# Antibody swaps against a helix-turn-helix domain

The surface this antibody Fv covers runs from the target's helices onto neighbouring strands, mixing charged side chains with exposed tyrosines. The target is a helix-turn-helix domain protein from Methanomassiliicoccales. Every structure and binding outcome here is predicted, and none is measured.

Target: MEIEEVAKALSSDTRLKILRLLAEGEASAVHVYKVYNERFSDRRERATIYRELEVLFKCNFLVKTYKEESKEIVYRLAARSINLDLIQMTACAGP

Starting Fv: VH: EVKLLESGPGLVAPSESLSITCTISGFSLADHPISWIRQPPGKGLEWLGVIWDDGETYFNSLFKSRLSITRDNSKSQVFLEMDSLQTDDTAMYYCAKTNDFNSPEYWGQGTSVTVSS VL: EIVMTQSPKFMSTSIGDRVNITCKATQNVFDRLTWYQQKPGQSPQALIFLIERRDTGVPARFTGSGSGTDFTLTINNVKSEDLADYFCLQSFSEEATFGSGTKLEIK

In silico complex, binder last:
Amino acid sequence: MEIEEVAKALSSDTRLKILRLLAEGEASAVHVYKVYNERFSDRRERATIYRELEVLFKCNFLVKTYKEESKEIVYRLAARSINLDLIQMTACAGP
Amino acid sequence: EVKLLESGPGLVAPSESLSITCTISGFSLADHPISWIRQPPGKGLEWLGVIWDDGETYFNSLFKSRLSITRDNSKSQVFLEMDSLQTDDTAMYYCAKTNDFNSPEYWGQGTSVTVSS
Amino acid sequence: EIVMTQSPKFMSTSIGDRVNITCKATQNVFDRLTWYQQKPGQSPQALIFLIERRDTGVPARFTGSGSGTDFTLTINNVKSEDLADYFCLQSFSEEATFGSGTKLEIK
């Protein structure tokens, strides 16, 4: 994972708030939307929440799972931490 | 079994208002969004709007000034209202149970509305 | 508003053929792309959700593919019951948008 991608993903206040919410457990985009707008004063549209979740997924901060029975997508944190290697200029999931 | 049934006036004079009722069974309006879609004769599908499980509504921007979507959860009913109908509003009108990514999943059979003087 | 450009508008094909129907979006819709089938005289029915996931009961000869802005519905081994109109839908934005539709005729 490239350091630039990590820095870009973490430079968004909205994405940081989404990561805080997912630290509490896995959730669908609709659930994240509802809890985000209940908990934070900077209300976001459904499309915005979904877009930011997909950015975090593409950057490997999240894992996405399709639940066949309920026909929904849920997101969860891929790792608890990220290690930055300043010599190699890389980022990887921590322990 | 999921079912949706649209009930409307059939015939409407130009400049009058349209009111259509969608009666649902087999699921709860508190858990699922409902979308409205129409189809003019021989033409494609036009998305009109959605009412989410929390009561929020979104509309097609071309029709937004003329549309209202409301619901009564205790009666399992969703209502579409459209003002100032013209002949090009003639269409089959559908309601649909919609999933959490805003895609209509189960459709009613539709109700035909003709706008004619 | 996100515009969905669907092609072809009409297609005439033979039983056993392979058919491709495309949708192009004016901006990235991620995986919020659904395909519908509407047989003559019937309400639309969902075929494929989330680009590639077949709804319950949909034959395996229907497949969906694509990403971002470009999407394809493929019908392999076309059968007479596949005579229908086909529509794509983007539902990424709050205002969902249908493609203009493709009429599939069987020779």

Binder residues carry HC (heavy chain) or LC (light chain), and unprefixed residues are the target's. Numbering is sequential along each chain. Each variant is built on the incumbent, the best design so far, and compared with it.

## LC R32→Y

LC R32, in CDR-L1, rests against helical Y50. Predicted binding for the tyrosine variant is a loss. The ring hydrogen-bonds to E54 and meets I73, but LC F30 and LC D31 lose their hold on Y50, suggesting that it unsettles the loop.

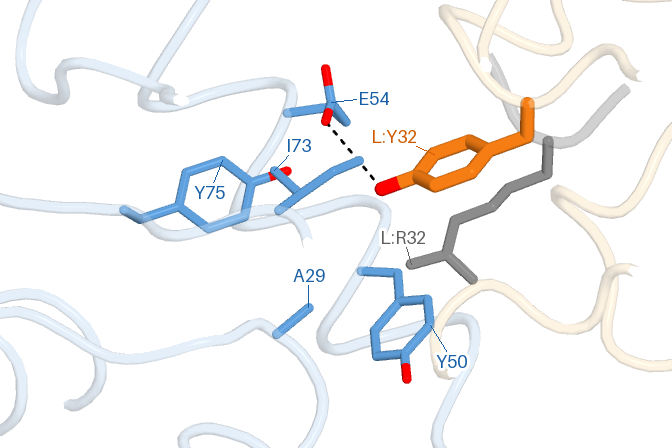
LC R32→Y near Y50, E54 and I73, with the old side chain gray, the new one orange and target residues blue. Throughout, dashed lines are the polar contacts of just the one model drawn; the description keeps to bonds found in a majority of the models.

## HC W52→Y and LC F30→L

HC W52, in CDR-H2, lies against R46, while LC F30 covers Y50, R51 and E54. The modelled variant is a weaker binder. The tyrosine keeps R46, but the leucine misses R51, and LC E94 loses its hydrogen bond to the A47 backbone. Smaller side chains may cover the helix less well, though either swap could be responsible.

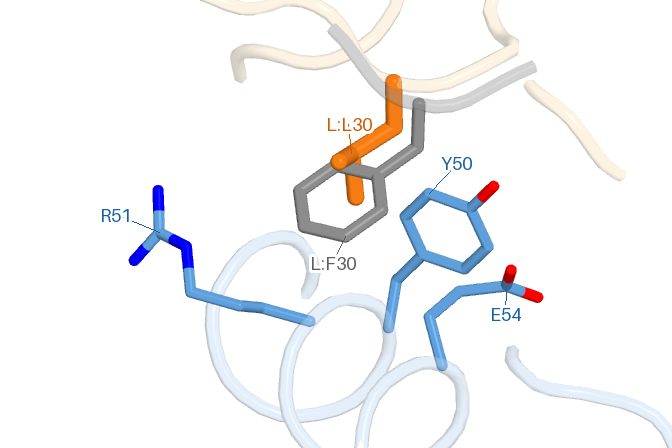
LC F30→L beside Y50, R51 and E54.

## HC Y58→H and HC D100→M

HC Y58 grazes Y33 and R46. HC D100, in CDR-H3, touches V30 and sits near the like-charged E72. Predicted binding parallels the incumbent's, and neither swap is kept. Histidine brushes only R46, while methionine keeps V30 and removes the charge. Either that repulsion costs little or the swaps offset each other.

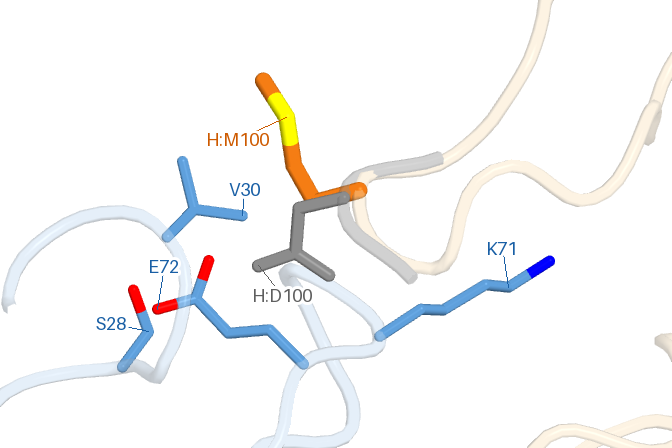
HC D100→M with V30 and E72.

## LC F30→Y

This swap adds a hydroxyl to the ring covering Y50, R51 and E54. The computed interaction is preserved, and the incumbent stays. Tyrosine reaches the same residues, so either ring seems to serve.

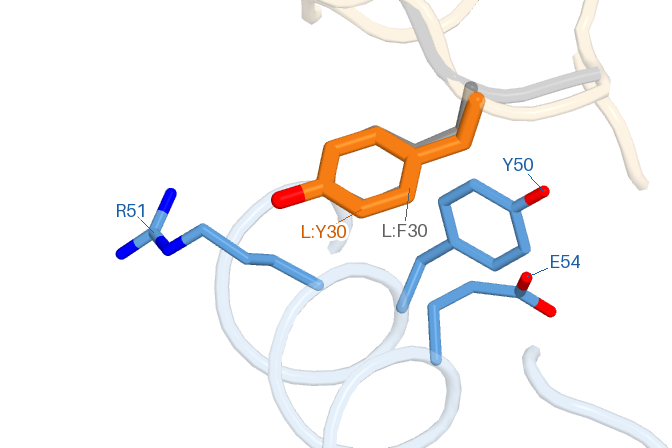
LC F30→Y against Y50, R51 and E54.

## LC R32→W

Tryptophan replaces the arginine beside Y50. The swap is a predicted loss for binding. The indole lies against E54, and LC F30 and LC D31 again lose contacts with Y50. Both aromatics probably fit less well than a flexible, positive side chain near acidic E54.

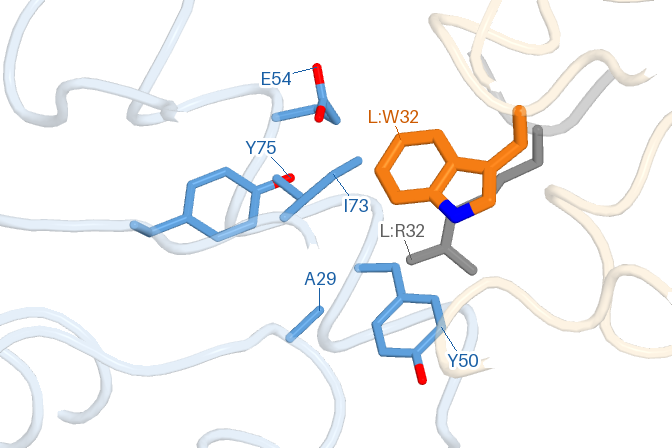
LC R32→W near Y50 and E54.

## LC R53→V

LC R53, in CDR-L2, leans on Y66 in a target strand. Against the incumbent, the expected outcome is a loss. Valine still touches Y66 and CDR-H3 gains contacts, so contacts alone do not explain it. Arginine's long, charged side chain may suit the aromatic ring better.

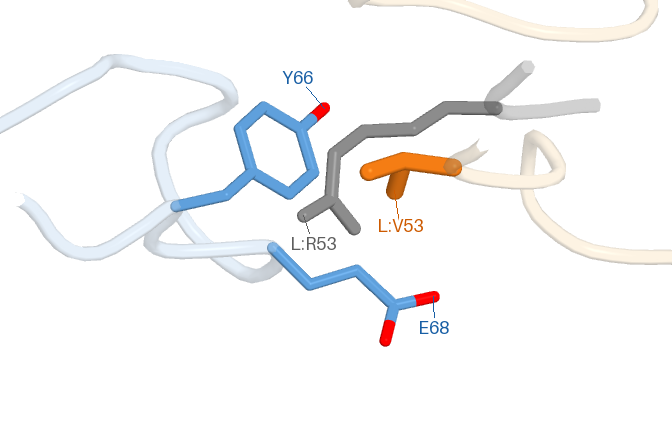
LC R53→V beside Y66.

## HC E56→S and LC D31→R

HC E56 hydrogen-bonds to Y33 and forms a salt bridge with R46. LC D31 hydrogen-bonds to Y50 and pairs with K64, though it sits near E54. In the model, this variant is a far weaker binder, with no reliable placement on the target. Removing two salt bridges and putting a positive charge near K64 is a plausible cause, but the swaps cannot be separated.

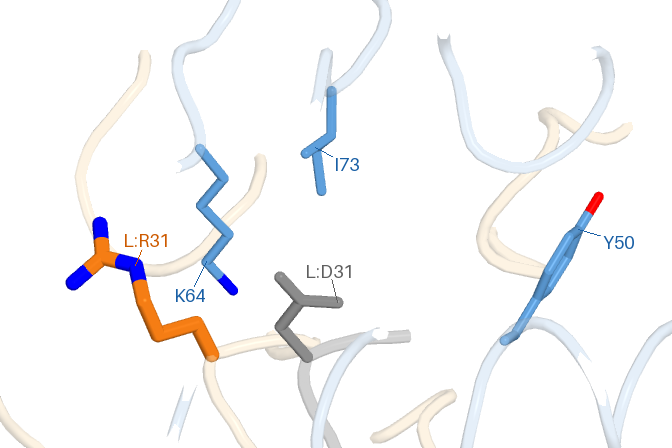
LC D31→R with Y50, K64 and I73.

## HC D53→G

HC D53 forms a salt bridge from CDR-H2 to helical K34. The glycine variant's predicted binding matches the incumbent's, and it is not adopted. Glycine makes no lasting contact, so this bridge appears dispensable.

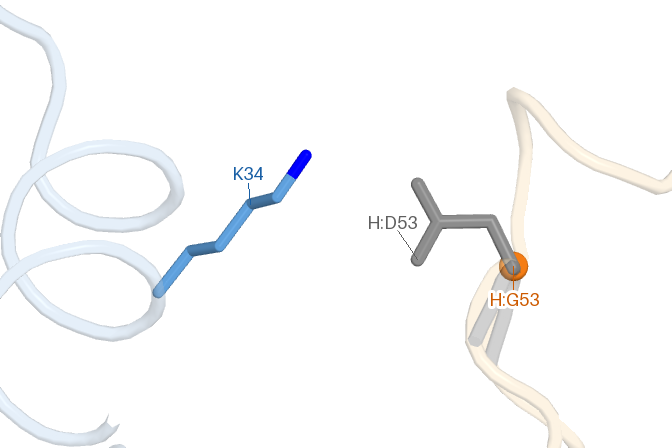
HC D53→G near K34.

## LC D31→M and LC R53→I

These swaps replace the partner of K64 and Y50 and the arginine on Y66 with hydrophobic residues. The computed interaction is greatly weakened, and the complex cannot be modelled with confidence. Both variants lacking LC D31 fare badly, which points to its K64 bridge. Each has a second swap, however, and replacing LC R53 with valine already hurts on its own.

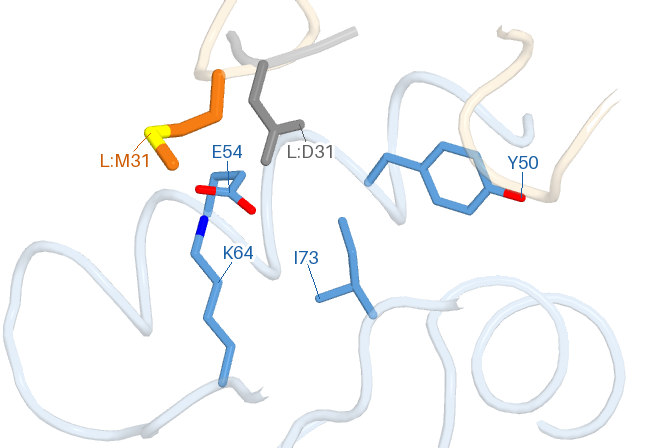
LC D31→M with Y50, E54 and K64.

## LC T56→E

LC T56, in CDR-L2, only skims K71. The swap is predicted to be binding-neutral and is left behind. Glutamate finds no steady partner, perhaps because the position is too peripheral.

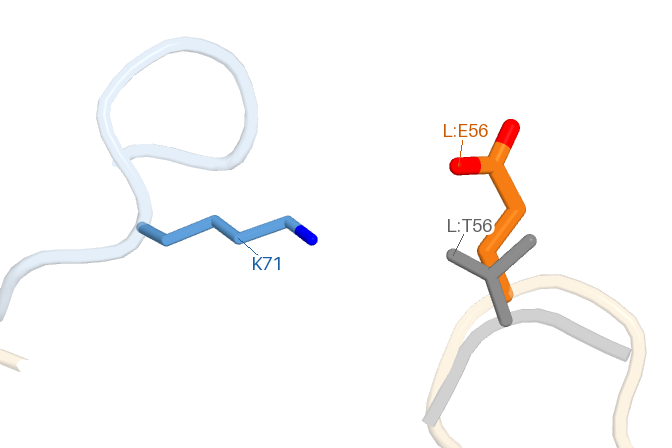
LC T56→E near K71.

## LC F92→M

LC F92, in CDR-L3, sits against A47, Y50 and R51. The predicted outcome is a gain, and the variant becomes the incumbent. Methionine keeps Y50 and R51, LC E94 settles against A47, and the LC D31 backbone hydrogen-bonds to Y50. A flexible side chain may let the neighbouring residues seat better on the helix.

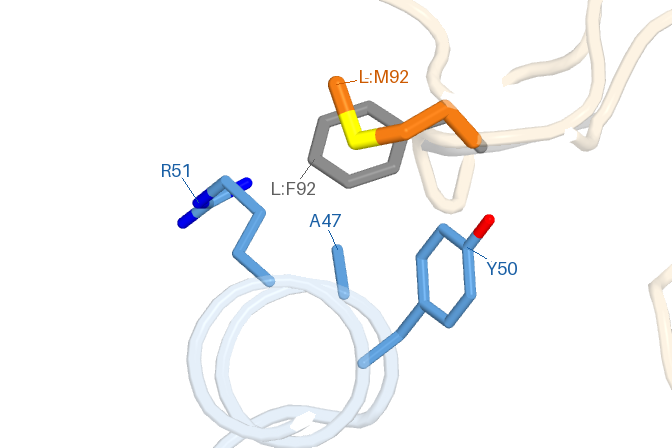
LC F92→M with A47, Y50 and R51.

## HC N99→L

HC N99, in CDR-H3, has no consistent contact with the target. The leucine variant is modelled as a stronger binder and takes over as incumbent. Leucine lies against K71, as HC E105 now does, and CDR-H2 gains contacts with K34 and R46. Covering the lysine's hydrocarbon stem probably complements the salt bridges at its tip.

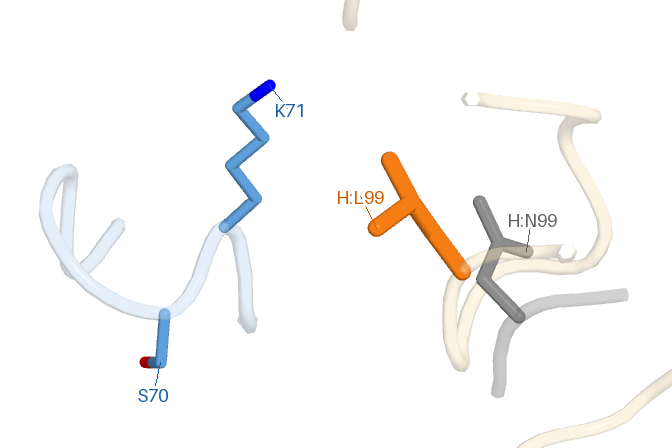
HC N99→L beside S70 and K71.

## HC F101→Y and LC E94→N

HC F101 touches I73. LC E94 lies against A47 and hydrogen-bonds to its backbone, close to acidic E45. The variant's predicted binding outperforms the incumbent's, and both swaps carry forward. Tyrosine keeps I73, contacts K71 and hydrogen-bonds to its backbone, while the HC D100 backbone bonds to Y50 and E72. Asparagine holds A47 without the like charge. Either swap, or both, could account for the gain.

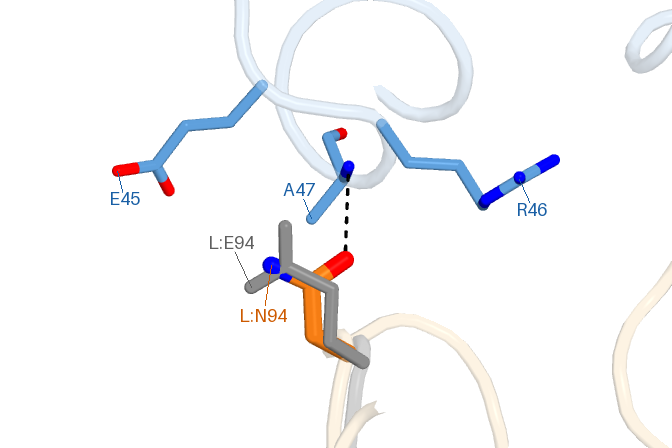
LC E94→N with E45, R46 and A47.

## HC D100→Y and LC R32→M

In the incumbent, HC D100 touches V30 and E72 and makes those backbone hydrogen bonds. LC R32 now forms a salt bridge with E54 and hydrogen-bonds to Y75. The modelled interaction is greatly weakened. Tyrosine keeps V30 and E72 but loses the backbone bonds, methionine touches only Y50, and HC W52 leaves V30 and Y50. Losing arginine fits the earlier results at LC 32, though the bulky tyrosine may contribute.

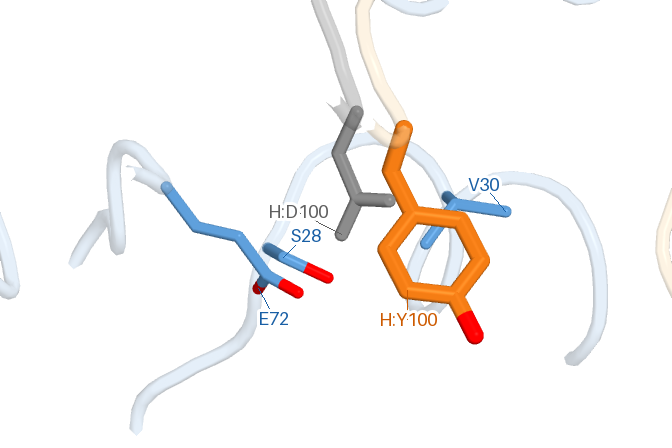
HC D100→Y with S28, V30 and E72.

## HC Y106→K

HC Y106, at the end of CDR-H3, has only a glancing contact with K71. The swap is computed to be binding-neutral, and the incumbent stands. Lysine brings a like charge near K71, and HC Y101 no longer lies against that residue, but these changes at the rim seem to cost little.

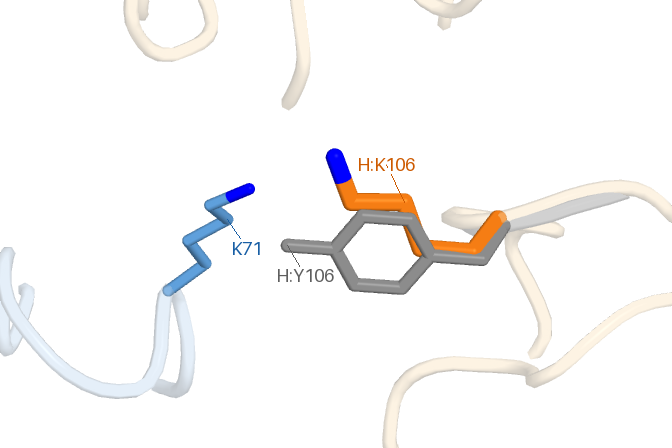
HC Y106→K near K71.

## What the target wants

The best design combines LC F92→M, HC N99→L, HC F101→Y and LC E94→N. It is predicted to bind far better than the start, with a confidently modelled interface.

Final Fv: VH: EVKLLESGPGLVAPSESLSITCTISGFSLADHPISWIRQPPGKGLEWLGVIWDDGETYFNSLFKSRLSITRDNSKSQVFLEMDSLQTDDTAMYYCAKTLDYNSPEYWGQGTSVTVSS VL: EIVMTQSPKFMSTSIGDRVNITCKATQNVFDRLTWYQQKPGQSPQALIFLIERRDTGVPARFTGSGSGTDFTLTINNVKSEDLADYFCLQSMSNEATFGSGTKLEIK

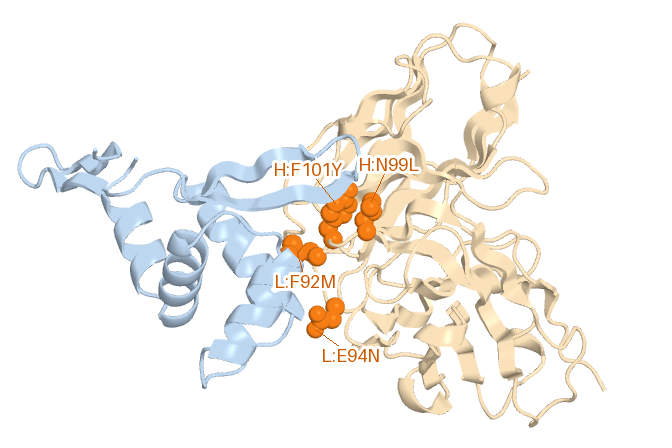
The final complex, with the target pale blue, the binder pale orange and side chains that differ from the start as orange spheres.

On the helices, the predictions favor flexible methionine at LC 92 against Y50 and R51, and either phenylalanine or tyrosine at LC 30. R46 is held by HC W52 and the acidic HC D54 and HC E56, though none is tested alone. On the strands, they favor leucine at HC 99 against K71, which also pairs with HC E105 and LC D55. Tyrosine at HC 101 and neutral asparagine at LC 94, near E45, are favored as a pair.

The models also favor keeping LC R32 by E54, LC R53 on Y66 and, less certainly, LC D31 opposite K64. They argue against aromatics at LC 32, valine at LC 53 and removing several charged partners at once. The swaps tried at HC 53, HC 106 and LC 56 make little predicted difference.